Student: How does a small protein grip a surface that mixes greasy methionines, aromatic rings and charged side chains, much of it on β-strands? That is the problem at this site on PCu(A)C, a copper chaperone from Leptospira.

The target sequence is: MLRKVNITNLGFLFLIQVNLFVFCHKSNSKTELWTHPVPDVAKTTAVYGEIQNQTESEISILSLKSNHYKRVEFHTMVEDKEGIMRMRKLEFPVSLKPKESIRLERNGTHLMLYDKQNMDGELEISIQYSNGTVKKQVVEKKSL

The starting minibinder, 66 residues long, is: MAKIIRAEFDDDPNSMPELFLEDLDVLVQAFKLPDGTVYLIVTREDGTKSEAEFKSKSREVEVTIK

Predicted complex (target, then binder):
């Protein structure tokens, strides 16, 4: 005669446990980069994610570099009046207000990496800022 | 219903436009080899892939997704 009570209590405890795990995980830096895998024959790739100015000052991105590719550019996707998706290069410098982020999204603003070279180690992007800081960011691989 | 995607490669001879179709949850990757071969990969929500290969001198590609 007590079967109902046990099932209800078990479901409630499960929800509490899930919430506790979420609260234990600290939020870290907002600069995160990722890419979709490409075939080995591909000489280019696209990188997505977010780049955040974590400082209290306005800074600019002056250049981007990679250990695996010779050239890194900001691009955006635009749809023209004929419905053709076209890529357009954005020029440096790219300014960021204090704590401001650039969202790098599929079908939007993203990084293009050109002219593949030595693929040793993890893929990295080096971000050169106007305040003299250089940040190296590992690019994670994501499937769909 | 089929969806038609039209996209432009950039001027880089190895460019690879990639588009995510949000309404279909489909990733379309296209890349052009130096010999003019276009390699196309369509990845679906369930992880299945379709692949195609063709020659093109055009900087534009048109793909039909079903």
């Amino acid at each position: 005669m007590l079967r109902k009570v046990n099932i209800t209590n078990l479901g409630f405890l499960f929800l509490i446990q899930v919430n506790l795990f979420v609260f234990c995980h600290k939020s870290n830096s907002k600069t995160e980069l990722w890419t979709h895998p490409v075939p080995d024959v591909a000489k280019t790739t696209a990188v997505y994610g977010e780049i955040q100015n974590q400082t209290e000052s306005e800074i600019s991105i002056l250049s981007l570099k990679s250990n695996h590719y010779k050239r890194v550019e900001f691009h955006t996707m635009v749809e023209d009046k004929e419905g053709i998706m076209r890529m357009r290069k954005l020029e440096f410098p790219v300014s960021l207000k204090p704590k401001e982020s650039i969202r790098l999204e599929r079908n939007g603003t993203h990084l293009m990496l050109y002219d593949k070279q030595n693929m040793d180690g993890e893929l990295e992007i080096s971000i050169q800022y106007s305040n003299g800081t250089v940040k190296k960011q590992v690019v994670e691989k994501k499937s769909l | 219903m089929a969806k038609i995607i039209r996209a432009e490669f950039d001027d880089d001879p190895n460019s690879m436009p990639e588009l995510f179709l949000e309404d279909l949850d489909v990733l379309v990757q296209a890349f052009k080899l130096p010999d003019g071969t276009v390699y196309l990969i369509v990845t679906r929500e369930d992880g299945t892939k379709s692949e195609a290969e063709f020659k093109s001198k055009s900087r534009e590609v048109e793909v039909t997704i079903k």

Tutor: It has to reconcile backbone hydrogen bonding with nonpolar packing and charge pairing. Every structure and binding effect here comes from computational prediction, and none is measured. Each trial modifies the template, meaning the best design so far.

Student: What happens in the first trial, with S15T and F20Y in the binder?

Tutor: Predicted binding is much stronger, and this variant becomes the template. In the binder's second strand, S15 only grazes the target's T44, whereas T15 hydrogen-bonds to it and packs against it, plausibly helped by the extra methyl group. Y20 keeps the contacts of F20, with the target's R106, N107 and L144. The binder's P13 and P17 also gain packing, while its D12 loses a salt bridge. Neither substitution can take sole credit.

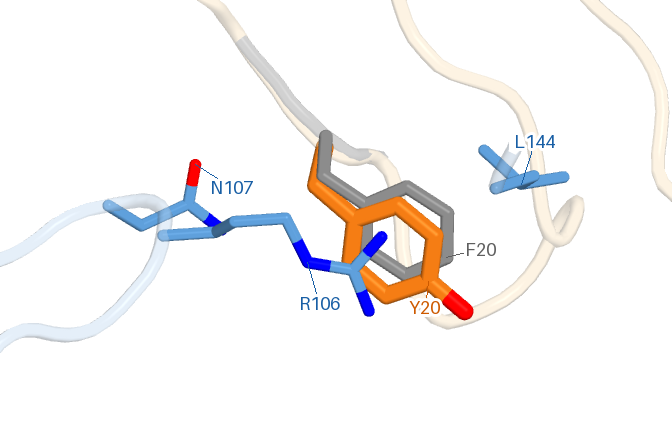
F20Y is shown with the old side chain in gray, the new one in orange, and the target's R106, N107 and L144 in blue. Dashes in these pictures mark polar contacts in a single prediction; the description keeps to bonds found in a majority of the models.

Student: What about R6V, F31M and R44V?

Tutor: The predicted effect is strongly negative, and no reliable binding arrangement emerges. In the template, R6 of the first strand packs against the target's I84 and pairs backbones with its M85. F31, in the third strand, rests on the target's V38, P39 and A42, while R44 hardly reaches the target. Disturbing either of the first two could explain the result.

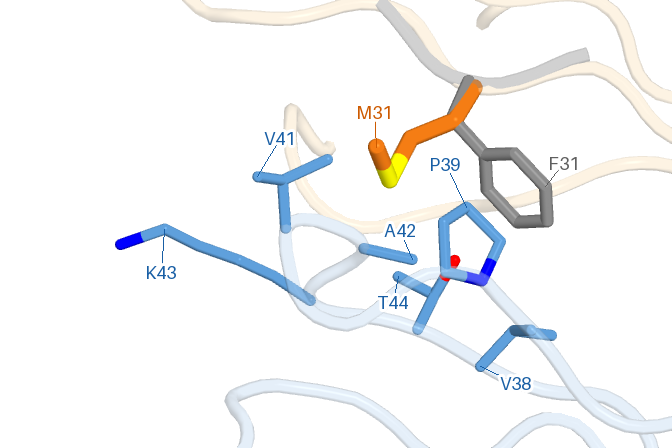
F31M is overlaid on the template's pose, beside target residues V38, P39, V41 and A42.

Student: And E18F with L27A?

Tutor: This variant is far less likely to bind, by the model. Binder E18, in the second strand, hydrogen-bonds to the target's Y48. F18 packs against target H36, Y48 and R106 but cannot make that bond. Shortening L27 trades contact with H36 for target L144, and the binder's P13 and T15 lose hold of target T44. The added ring apparently does not repay these losses.

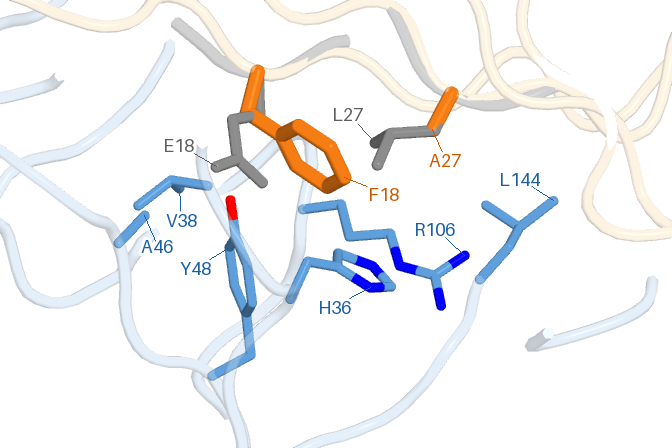
E18F and L27A appear with target residues H36, Y48, R106 and L144.

Student: Suppose the binder takes T15Y, E18Y and L33F.

Tutor: The set is predicted to destabilize the complex greatly, leaving its geometry uncertain. Large rings replace the side chains that hydrogen-bond to the target's T44 and Y48, as well as the leucine against its V41. Crowding or lost polar partners could be responsible.

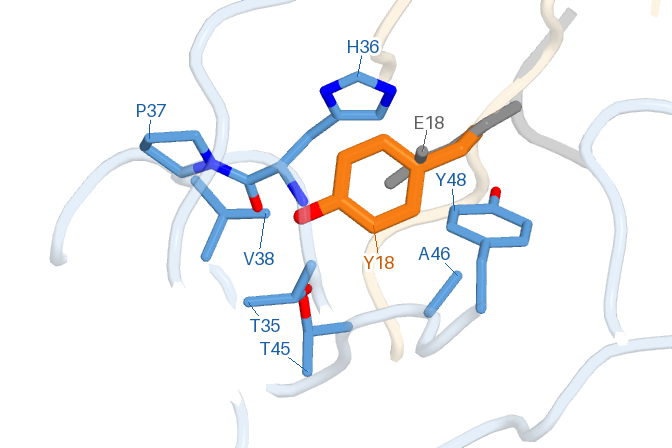
E18Y is superimposed on the template's pose near the target's H36, A46 and Y48.

Student: How do E8L, P13M and E60R fare?

Tutor: Predicted binding is much weaker. L8 preserves the first strand's backbone bond to target M85, but gives up the salt bridge from E8 to target R86. In the loop, P13 packs against the target's T44 and Y114, while the more flexible M13 finds no lasting partner. Position 60 is marginal either way, though arginine may be unwelcome so near R86.

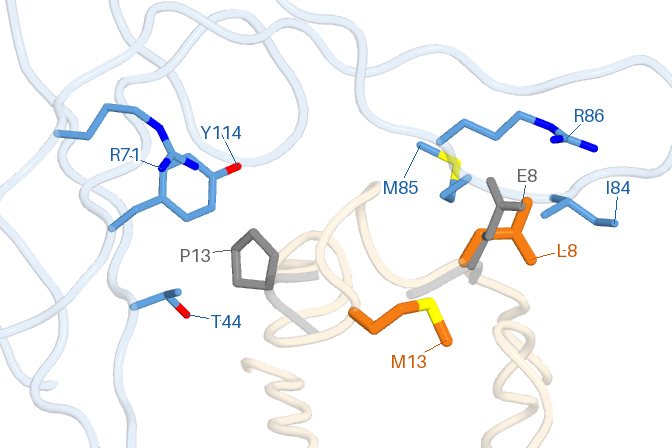
E8L and P13M are drawn with the target's T44, M85, R86 and Y114.

Student: What comes of V26L, F31Q and Y39M?

Tutor: A large negative effect is predicted, with no dependable placement of the binder. Q31 puts a polar amide where a ring covers the target's nonpolar V38, P39 and A42, which seems a poor match. The binder's Y39, which packs against target V41, is also replaced, as is the peripheral V26, so the blame cannot be apportioned.

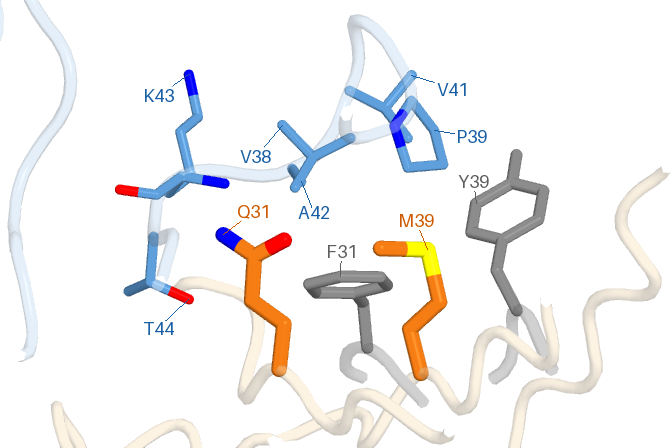
F31Q and Y39M are seen alongside target residues V38, P39, V41 and A42.

Student: And V26P together with F31M?

Tutor: By the model, binding is far less likely, and again the complex is ill defined. Methionine is nonpolar, but may not substitute for a flat, rigid ring at 31. V26 merely brushes target L144, yet proline lacks a backbone NH and could disrupt the binder's third strand.

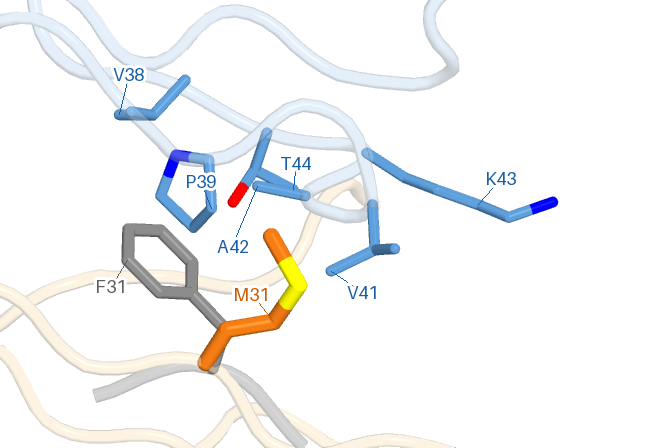
F31M is laid onto the template's pose next to the target's V38, P39 and A42.

Student: What do R6I and L33I do?

Tutor: They are predicted to destabilize the complex substantially. The binder shifts position, and I6 has neither the packing against target I84 nor the backbone bond to target M85. Binder E8 loses its bond to M85 too, and I33 only skims target V41. Branched side chains usually suit strands, but this strand pairing may prefer a long, unbranched one at 6.

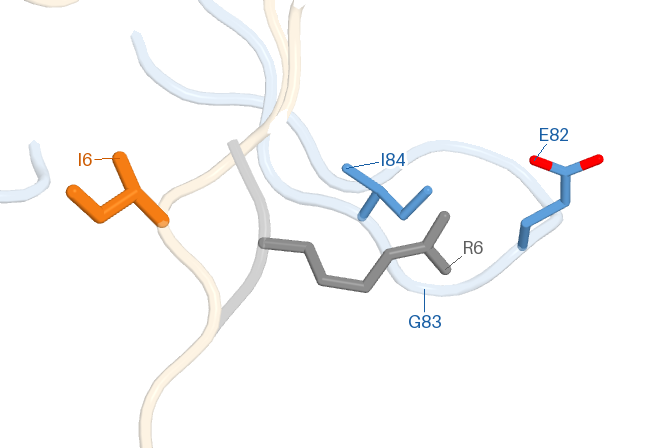
R6I is shown beside target residues E82, G83 and I84.

Student: What is the outcome of D12E, N14D and P17M?

Tutor: Predicted binding is much stronger, so these join S15T and F20Y in the template. Loop positions 12 and 14 previously have no persistent contacts. Now E12 forms a salt bridge with target R71 and packs against target Y114, despite the target's acidic E73 nearby, and D14 lies against target K43. Acids plausibly suit these basic neighbours.

M17 actually loses most of the packing P17 has with the target's M77, R86 and M87. However, binder D10 gains contact with target H75, and binder M16 gains a backbone bond to target T44 as T15 loses its own hydrogen bond. Removing proline may let this stretch settle differently, but no substitution is isolated.

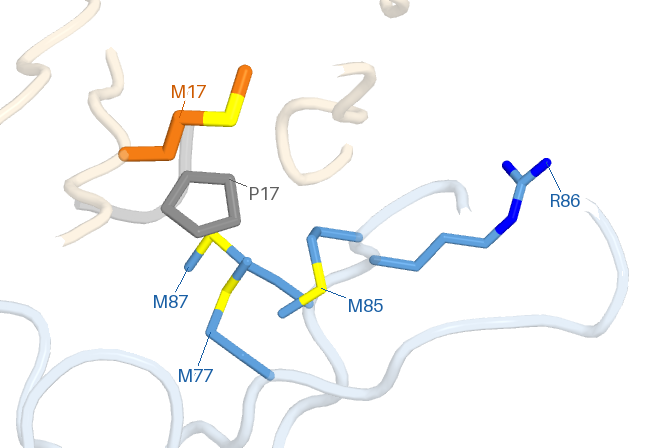
P17M appears with the target's M77, M85, R86 and M87.

Student: Next, what about R6K and Y39L?

Tutor: The predicted effect is neutral, and the template stays. K6 keeps the packing on target I84 and the backbone bond to target M85, consistent with a long, unbranched side chain being enough. L39, in the fourth strand, rests on the target's P39 just as the tyrosine does.

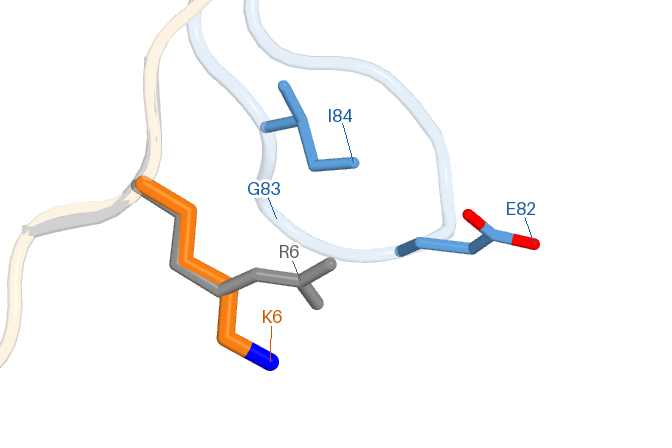
R6K is drawn next to the target's E82, G83 and I84.

Student: And E12D with D25E?

Tutor: Predicted binding is about the same, so neither is kept. D12 still reaches target R71 and Y114, and is no longer close to the like charge of target E73. Either acid evidently fits the loop in its current form. Position 25 stays at the fringe of target L144.

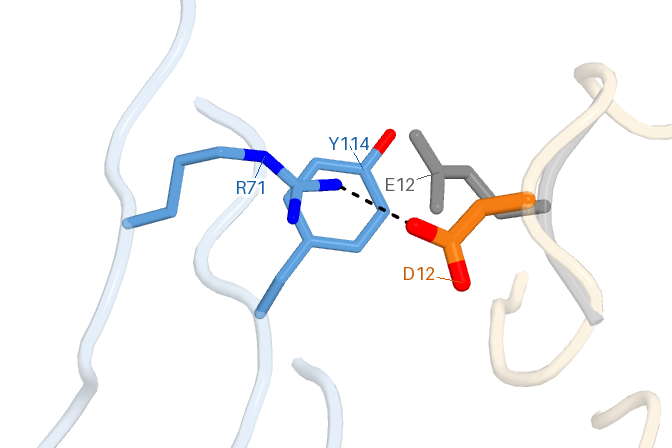
E12D is shown with target residues R71 and Y114.

Student: How does the design respond to I5V and L33N?

Tutor: It is about as likely to bind, by the model, and the template is retained. Position 5 has no regular target contact before or after. By now L33 scarcely meets target V41, so losing that contact with asparagine seems to cost little.

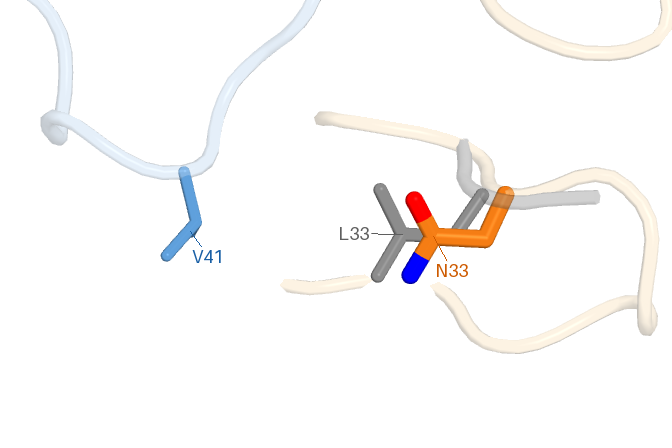
L33N is seen near the target's V41.

Student: What follows from R6M, D10W and E18N?

Tutor: Predicted binding becomes far weaker. M6 preserves the contacts of R6, and N18 still hydrogen-bonds to target Y48, though it no longer packs against it. Loop residue D10 sits against the target's H75, M87 and Y114, hydrogen-bonding to the last. W10 leaves H75 and Y114, lying against target M87 and R88 instead, and binder D14 loses target K43. Tryptophan is a reasonable suspect, although it is not tested alone.

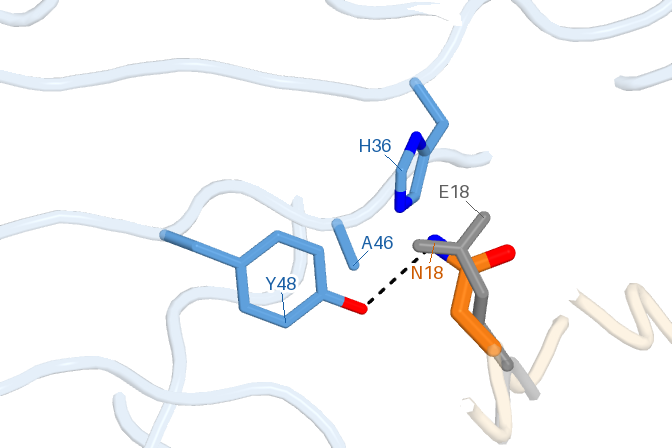
E18N appears among the target's H36, A46 and Y48.

Student: What about D14Y and E45S?

Tutor: They are predicted to leave the complex about as stable, and are not adopted. Y14 packs against target K43 as D14 does, suggesting that charge is not essential there. Position 45 remains peripheral. Binder M17 gains packing on the target's M77 and M87, perhaps offsetting the contacts that binder M16 loses with target T44 and M112.

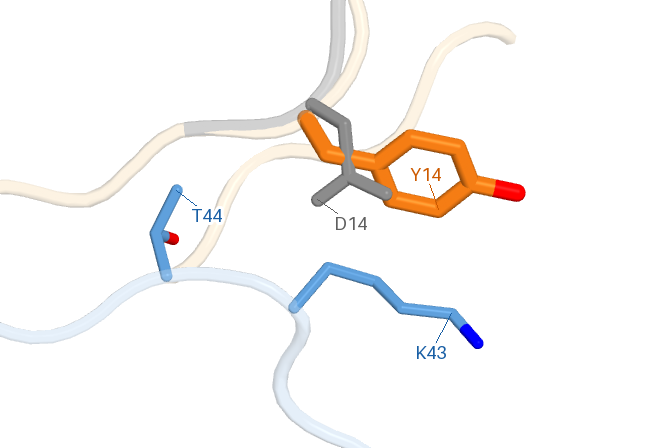
D14Y is drawn beside target residues K43 and T44.

Student: And M16I, E18R and L33E?

Tutor: The predicted effect is sharply negative, with no trustworthy complex to inspect. In the template, M16 lies against the target's T44, T45 and M112, a fit that branched isoleucine may not reproduce. R18 reverses the charge beside target H36 and Y48, and E33 puts an acid near target V41. Any of these could contribute.

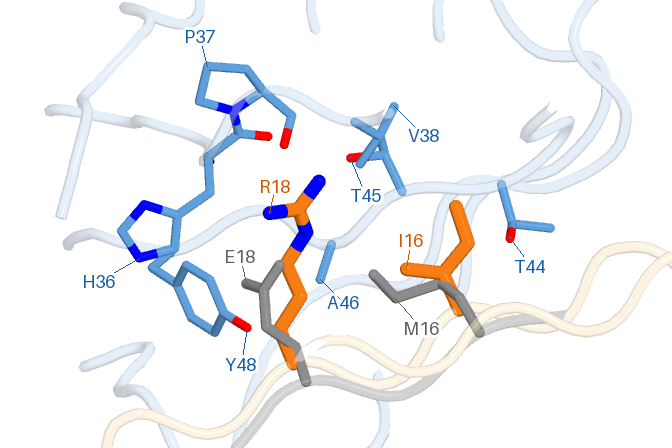
M16I and E18R are overlaid on the template's pose by the target's H36, T44, T45 and Y48.

Student: What happens with D10E, T15S and E60T?

Tutor: Predicted binding is essentially unchanged, and the template stands. E10 keeps the hydrogen bond to target Y114 and adds one to target H75, but approaches the acidic E73. Position 15 makes only glancing contact either way. T60 drops a salt bridge to target R86, which thus looks dispensable, though new packing by binder M17 may compensate.

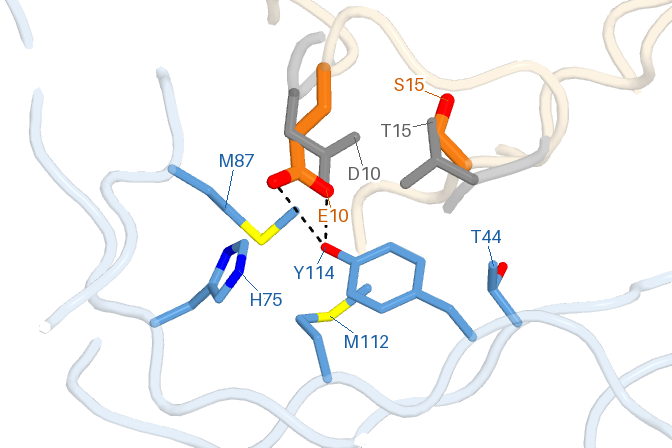
D10E and T15S are shown with the target's T44, H75, M87 and Y114.

Student: Which design is best overall?

Tutor: The one carrying D12E, N14D, S15T, P17M and F20Y. Its predicted binding is much stronger than that of the starting design, and its modelled interface is of high confidence.

Its sequence is: MAKIIRAEFDDEPDTMMELYLEDLDVLVQAFKLPDGTVYLIVTREDGTKSEAEFKSKSREVEVTIK

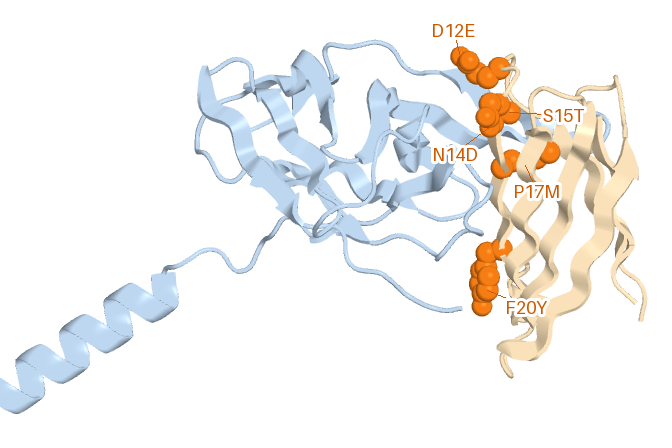
The whole final complex has the target in pale blue, the binder in pale orange, and side chains that differ from the start as orange spheres.

Student: So what does this target want from a binder?

Tutor: The predictions favor a first strand that pairs with the target's M85, with a long arginine or lysine at binder position 6 over I84, and glutamate at 8 facing R86. They favor aspartate or glutamate at 10 and 12, by the target's H75, Y114 and R71. The best design also has M16 against target T44, E18 bonding to Y48, Y20 against R106 and L144, L27 against H36, and F31 over the nonpolar V38, P39 and A42.

They disfavor designs with valine or isoleucine at 6, leucine at 8, tryptophan at 10, proline in the third strand, or replacements for E18 or F31. Since substitutions always come in groups, these individual preferences remain inferences.